# Antibody Fv substitutions against a helix-turn-helix DNA binding domain protein

Target, helix-turn-helix DNA binding domain protein: MNDQDKQILALAGEQFKYSAAREAKARELFGLSGVRFWQEVNRILDTPAAHAHDPHTVTRLKRQRVQRHRPRVTSRML

Starting Fv, numbered sequentially along each chain: VH: EVQLVESGAEVKKPGSSVKVSCKASGDSFSDTIYSWVRQAPGQGLEWMGGIIPGDDDANYAQKFQGRVTITADESTSTAYMELSSLRSEDTAVYYCARPDIGDGDGLYTGFELDVWGQGTTVTVSS VL: QSALTQPASVSGSLGQSVTISCTGSSSFDIEYKPVSWYQQHPGKAPNLMIYDDARLSGVSNRFSGSKSGNTASLTISGLQAEDEADYYCSSYETTDIMVFGGGTKLTVL

A model of the two together, with the target as the first chain:
Amino acid sequence: MNDQDKQILALAGEQFKYSAAREAKARELFGLSGVRFWQEVNRILDTPAAHAHDPHTVTRLKRQRVQRHRPRVTSRML
Amino acid sequence: EVQLVESGAEVKKPGSSVKVSCKASGDSFSDTIYSWVRQAPGQGLEWMGGIIPGDDDANYAQKFQGRVTITADESTSTAYMELSSLRSEDTAVYYCARPDIGDGDGLYTGFELDVWGQGTTVTVSS
Amino acid sequence: QSALTQPASVSGSLGQSVTISCTGSSSFDIEYKPVSWYQQHPGKAPNLMIYDDARLSGVSNRFSGSKSGNTASLTISGLQAEDEADYYCSSYETTDIMVFGGGTKLTVL
Repeated sequence: MNDQDKQILALAGEQFKYSAAREAKARELFGLSGVRFWQEVNRILDTPAAHAHDPHTVTRLKRQRVQRHRPRVTSRML
Repeated sequence: EVQLVESGAEVKKPGSSVKVSCKASGDSFSDTIYSWVRQAPGQGLEWMGGIIPGDDDANYAQKFQGRVTITADESTSTAYMELSSLRSEDTAVYYCARPDIGDGDGLYTGFELDVWGQGTTVTVSS
Repeated sequence: QSALTQPASVSGSLGQSVTISCTGSSSFDIEYKPVSWYQQHPGKAPNLMIYDDARLSGVSNRFSGSKSGNTASLTISGLQAEDEADYYCSSYETTDIMVFGGGTKLTVL
């Protein structure tokens, strides 16, 4: 993992109240759009080197990733 | 609910080009990836390329590099795929597809293709 | 040569189980990547069934995904006639490039 990959993973692992705030910070720090930021996060999560670097963050984010693909109710219904 | 509607069937001669449209409705157009996937008769699925409309960022499978151009028009919420120098082996059904990702943290690769267009049949014959 | 190799066909009897494999080539490692599974009935668009080991909404619990090393597997238990379809695995090569397996035709006997 290079230093930027470590910073991307760290940002993905930070607690944010709103996803838009993390994505804005990713644009500021890395020049990445929201879609590209999450694609880079997923590429990093899918390497053994990332697990070796920060096993707790990688394990937590991978669990969240699986849960995200479960069925969702849109917020308009509320 | 996200829906993708593709343009109608096309009959083309070898050496010409085809441009297929994919109109999206029901969700934000610009903040996801739109993929083009083709299927020749009796054959498997081939990913051709995709675009992130908000970034105007298109990428192509090596097999199609140089012959395919993928574009998007945010004002009409429509993605396009143009395939040039058509040959008989380009006869296929052409699908557009995208993820259906709701609100949240955006943990996705962009290749979980939940939503598919109905497919556009392109026939290349002399 | 396909980056993801699936058997061309598998068959099983009503009520039985079948497993469809998806193996990355020597140059395409899927051990740490998510593998998705699509079902396609004749004349219809593909339908995303499984993301790695998670079922999408409306997918029967008879369908399960797993992975060991460079091989992902789709297991369908309690086979029913409507399970007869083509099945495709997929993964990504790079953040920009998606790849499908060659597809497997499931015949229900």

All structures and effects on binding were predicted by computation, not measured.

## CDR-H3 and the light-chain loops

The first mutant carried VH T109Y + VL Y32A. In the starting Fv, VH T109 made a backbone hydrogen bond with target Q39, and VL Y32 lay against target P48. Predicted binding was reduced, and the starting Fv remained the parent. The mutant could not be placed on the target reliably, so its contacts offered no explanation.

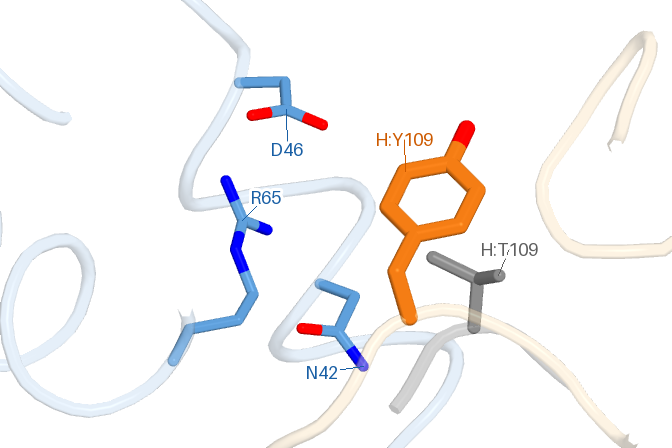
VH T109Y with target N42, D46 and R65, showing the old side chain in gray, the new one in orange and target residues in blue. Throughout, dashed lines are the polar contacts of just the one model drawn; only those that persist from model to model count as bonds in the text.

VL Y92R + T95A changed two CDR-L3 residues. VL Y92 had hydrogen-bonded to target D46, while VL T95 had rested on target Q39 and R43, with a backbone hydrogen bond to Q39. This mutant was a far better predicted binder and became the parent. VL R92 formed a salt bridge with target D46 and a hydrogen bond to the backbone of N42, despite lying near the like charge of target R65. VL A95 still packed against target Q39 and R43. Charge pairing with the aspartate was a plausible source of the gain, although this mutant did not separate the two substitutions.

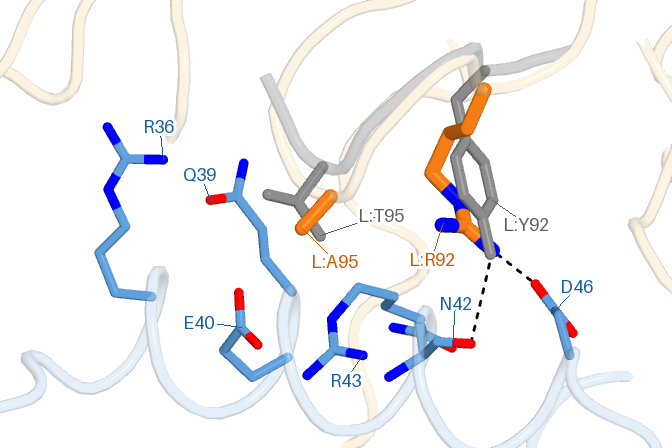
VL Y92R + T95A with target R36, Q39, E40, N42, R43 and D46.

VH G102E + Y108D placed two acidic residues in CDR-H3. VH G102 had only grazed target R68 and R72, and VH Y108 had made a backbone hydrogen bond with target N42. The mutant scored below the parent. VH D108 kept that bond and packed against target R65, but VH E102 found no lasting partner, and VL R92 lost its bond to the target N42 backbone. Neither carboxylate formed a salt bridge, so the cost of drawing them out of water may have gone unrepaid.

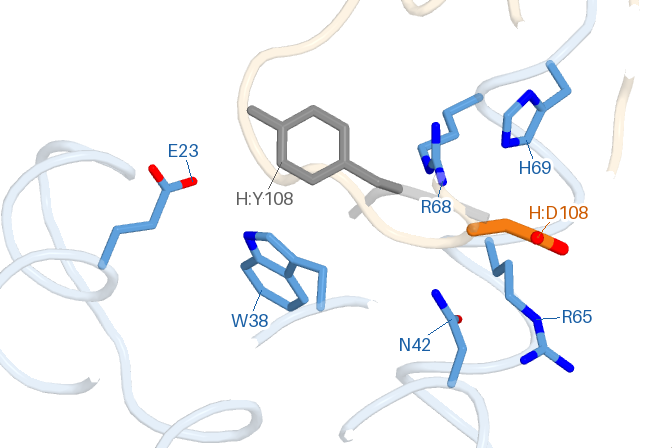
VH Y108D with target E23, W38, N42, R65, R68 and H69.

In VH T32I + G102H, both original residues were peripheral, the threonine brushing target V35 and the glycine target R68 and R72. The result was a poorer predicted binder. VH I32 made no consistent contact, and VH H102 scarcely reached target R68. Nearby, VH D55 exchanged its hydrogen bond to target S33 for a salt bridge with R36. The larger side chains appeared to rearrange their surroundings while adding little themselves.

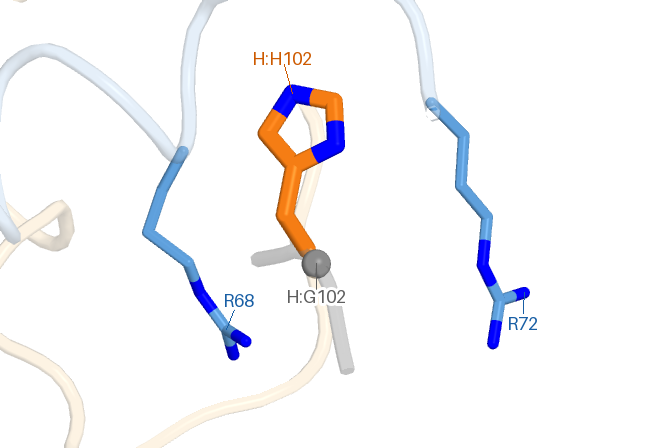
VH G102H with target R68 and R72.

VH Y108F + VL R92K combined two conservative substitutions. Both original residues had hydrogen-bonded with target N42, and VL R92 had also paired with target D46. Predicted binding was reduced. The Fv shifted on the target, leaving VH F108 against target Q64 and R65 and VL K92 in only marginal contact with target N42, R43 and D46. The salt bridge from VH D57 to target R36 also disappeared. Lysine may have lacked the reach and multiple hydrogen-bond donors of arginine, but the VH substitution could also have caused the shift.

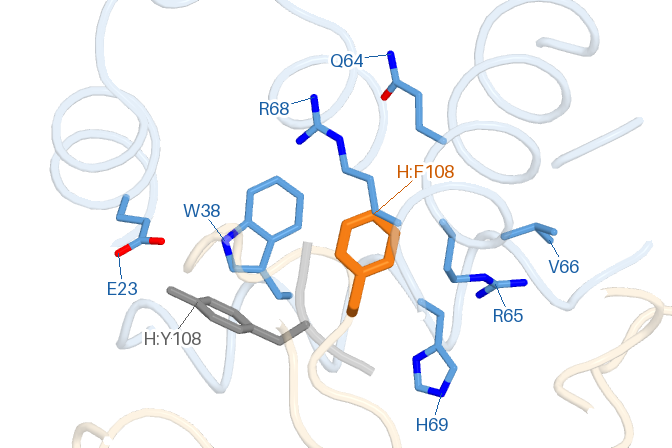
VH Y108F with target E23, W38, Q64, R65, V66, R68 and H69.

## Around the target helix from V35 to D46

VH D57V + VL P34N replaced an aspartate that formed a salt bridge with target R36 and a proline that lightly touched target D46 and R65. Predicted binding was essentially unchanged, and the parent was kept. VH V57 had no stable contact, whereas VL N34 hydrogen-bonded to target R65 and VL Y32 gained a backbone hydrogen bond with target K62. These gains may have offset the lost salt bridge.

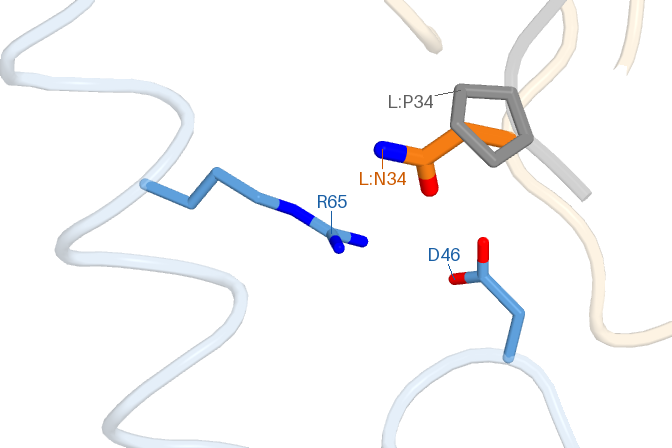
VL P34N with target D46 and R65.

VL A95Q lengthened the side chain that sat against target Q39 and R43. It scored below the parent, even though the glutamine hydrogen-bonded to target E40 and R43. Contact with target Q39 was lost, and the new bonds may not have compensated for desolvating and ordering a flexible polar side chain.

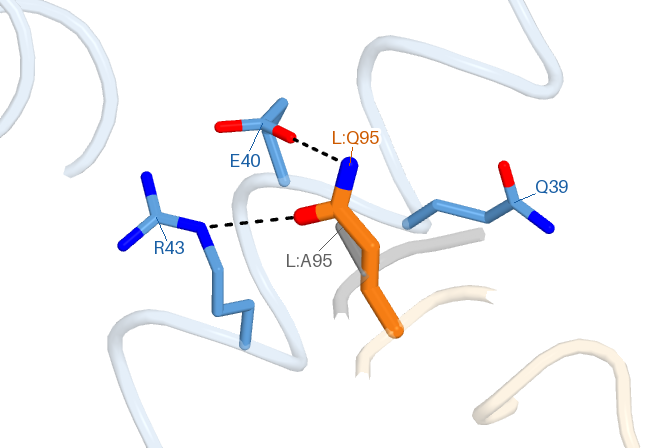
VL A95Q with target Q39, E40 and R43.

VH I33V shortened a CDR-H1 residue that had made only glancing contact with target Q39. Predicted binding was improved, and the mutant became the parent. The valine remained at the fringe of target V35 and Q39, while VL D96 gained packing against target R36. The valine's own contacts did not explain the gain, which may have reflected a small adjustment in how the loops were seated.

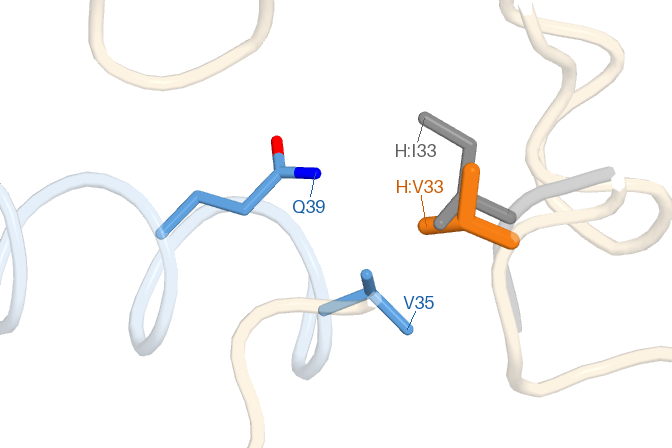
VH I33V with target V35 and Q39.

VH T109Y + VL R92Y introduced two tyrosines. In this parent, VH T109 lay against target N42, and VL R92 engaged both N42 and D46 of the target. The mutant was a poorer predicted binder. VH Y109 packed against target W38, and VL Y92 hydrogen-bonded to target D46 and the N42 backbone. Loss of the salt bridge was a likely cause, although the effects of the two tyrosines were confounded.

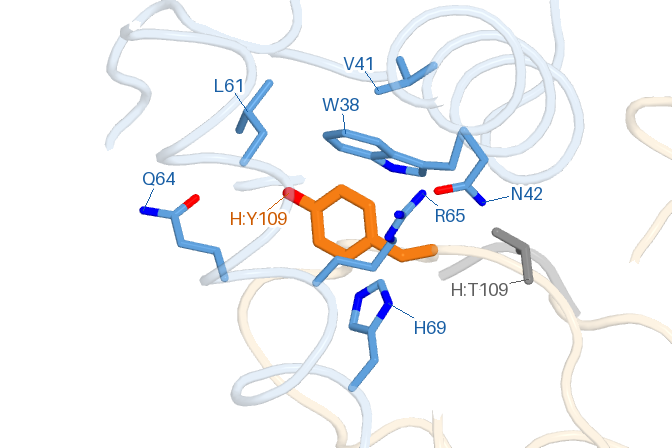
VH T109Y, with the old binder superposed on the new pose, beside target W38, V41, N42, L61, Q64, R65 and H69.

VL A95T restored the starting residue where alanine contacted target Q39 and R43. Predicted binding was reduced. The threonine retained packing with target Q39 but not R43. Together with the glutamine result, this suggested that a small nonpolar side chain fitted this part of the helix better than a larger polar one.

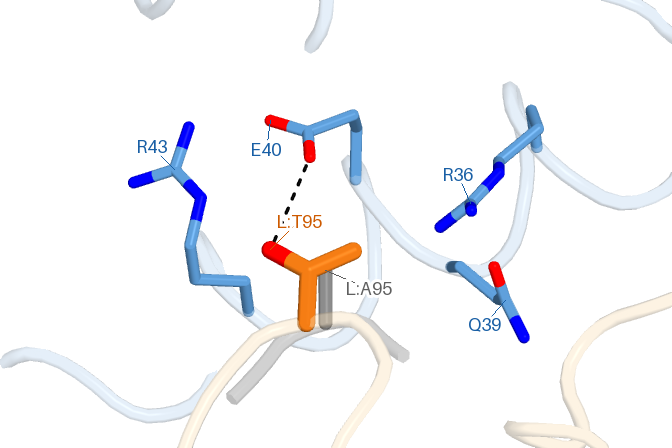
VL A95T with target R36, Q39, E40 and R43.

VL R92Y + A95P altered both the arginine paired with target D46 and the alanine lying on target Q39 and R43. This mutant scored far below the parent. The proline preserved that packing and added a backbone hydrogen bond with target Q39, while the tyrosine bonded to target D46 and the N42 backbone. The missing charge pair was again a likely cause, though a constraint imposed on the loop by proline could not be excluded.

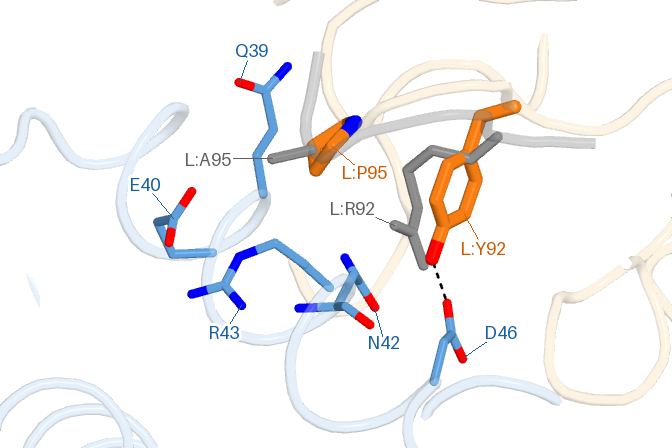
VL R92Y + A95P with target Q39, E40, N42, R43 and D46.

## CDR-H2 and CDR-L2

VH N59Q added a methylene group to an amide side chain that hydrogen-bonded to target R36. The mutant scored about level with the parent and was not carried forward. The glutamine packed against target R36 instead of bonding to it, suggesting that either kind of contact was tolerated here.

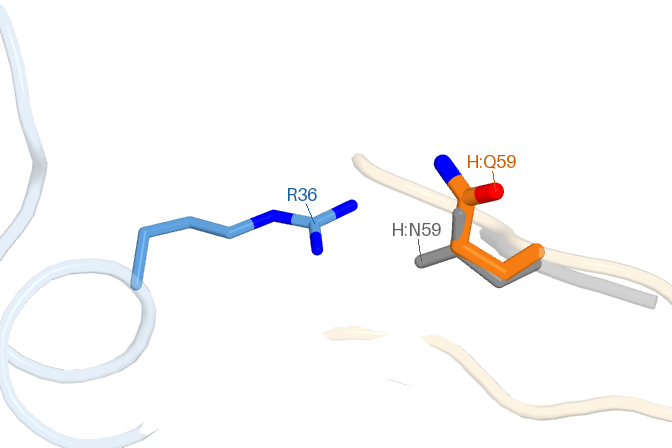
VH N59Q with target R36.

VH D55G + VL R55I removed an aspartate that hydrogen-bonded to target S33 and an arginine that skimmed target H69 and P71. The pair gave a poorer predicted binder. Neither new residue held a contact with the target, and VL D96 lost its packing against target R36. The lost hydrogen bond, or greater loop flexibility from glycine, may have contributed, but neither substitution was tested alone.

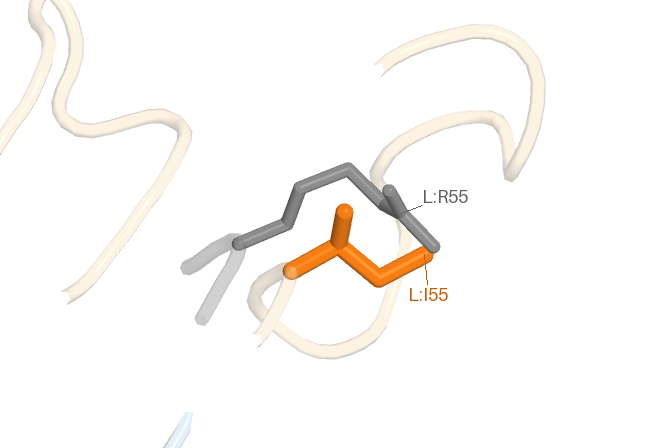
VL R55I, with no target residue near enough to be drawn.

## The CDR3 loops at target D46 and R65–H69

VL R92Y was tested alone, replacing the arginine that contacted target N42 and formed the salt bridge with D46. Predicted binding was greatly reduced. The tyrosine still hydrogen-bonded to target D46 and the N42 backbone, but the salt bridge was gone, as was packing between VL K33 and target D46. This isolated the value of the arginine and implied that neutral hydrogen bonds could not replace its charge pair. Because the drop had been smaller when VH T109Y accompanied this substitution, VH T109Y could not be judged harmful in itself.

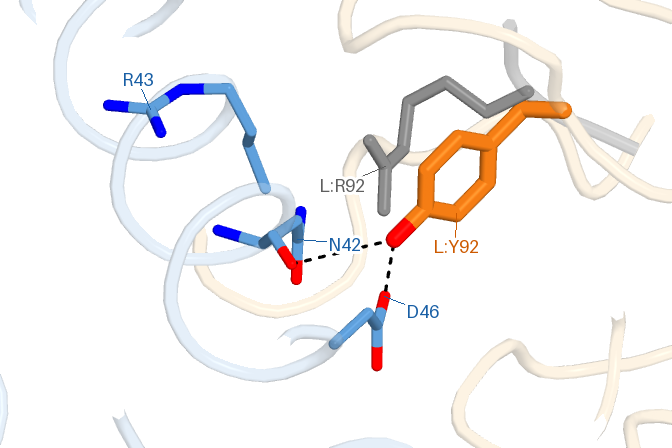
VL R92Y with target N42, R43 and D46.

VH E112R + VL F28N reversed the charge of a CDR-H3 residue that rested on target H69 and replaced a CDR-L1 phenylalanine with no persistent target contact. The mutant scored above the parent and replaced it. VH R112 hydrogen-bonded to the backbone of target R65 and lay against R68 despite their like charges, while VL N28 remained outside the interface. VL Y51 lost its hydrogen bond to target R65 and its contact with H69, but both it and VL A54 now packed against target V66. The arginine's reach to the backbone and this repacking plausibly explained the gain, although an indirect contribution from VL F28N remained possible.

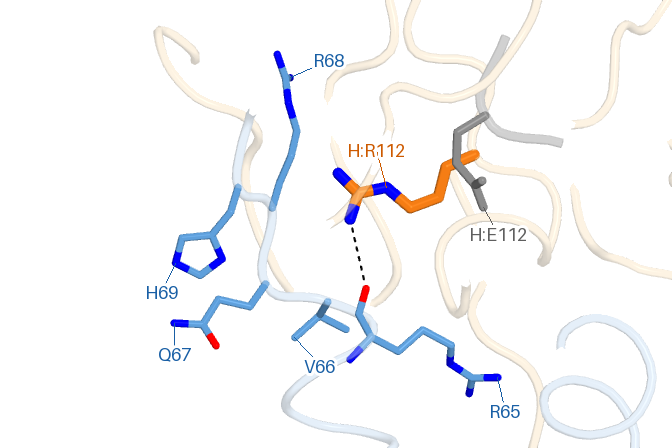
VH E112R with target R65, V66, Q67, R68 and H69.

## The interface as a whole

The best design carried VH I33V + E112R and VL F28N + Y92R + T95A. It was a far better predicted binder than the starting Fv, and its interface was modelled with moderate confidence.

Final Fv: VH: EVQLVESGAEVKKPGSSVKVSCKASGDSFSDTVYSWVRQAPGQGLEWMGGIIPGDDDANYAQKFQGRVTITADESTSTAYMELSSLRSEDTAVYYCARPDIGDGDGLYTGFRLDVWGQGTTVTVSS VL: QSALTQPASVSGSLGQSVTISCTGSSSNDIEYKPVSWYQQHPGKAPNLMIYDDARLSGVSNRFSGSKSGNTASLTISGLQAEDEADYYCSSRETADIMVFGGGTKLTVL

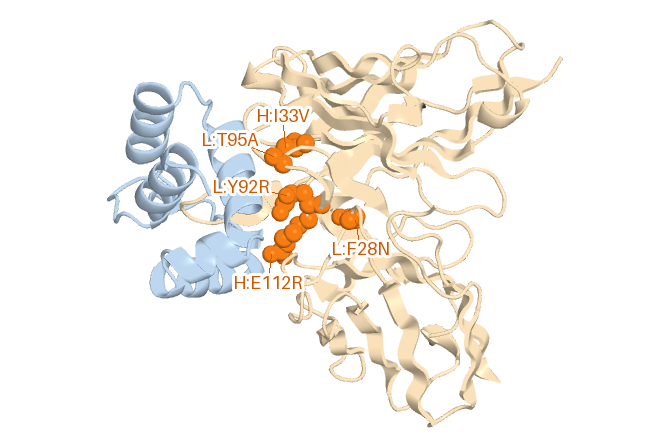
The whole final complex, with the target in pale blue, the binder in pale orange and side chains that differ from the start as orange spheres.

The predictions most clearly favored arginine at VL 92, paired with target D46 and bonded to the N42 backbone. They also favored small nonpolar residues along the same helix: alanine at VL 95, against target Q39 and R43, and valine over isoleucine at VH 33. Arginine at VH 112, reaching the target R65 backbone, was favored in combination with VL N28.

The rest of the modelled interface was less directly tested. Acidic VH D57 and VL D96 paired with target R36, VH D100 paired with target R68, and VH D55 bonded to target S33. Nonpolar and aromatic side chains supplied packing, with VH I52 on target V35, VH L107 on target W38, VL Y32 on target P48 and VL Y51 on target R65 and V66.

The predictions argued against tyrosine at VL 92 and against threonine or glutamine at VL 95. On the weaker evidence of paired substitutions, they also disfavored lysine at VL 92, larger residues at VH 102, and replacement of VH D55, VH Y108 or VL Y32. Added hydrogen bonds or acidic groups did not reliably improve predicted binding to this arginine-rich surface, which appeared to favor side chains whose length and charge suited a specific partner.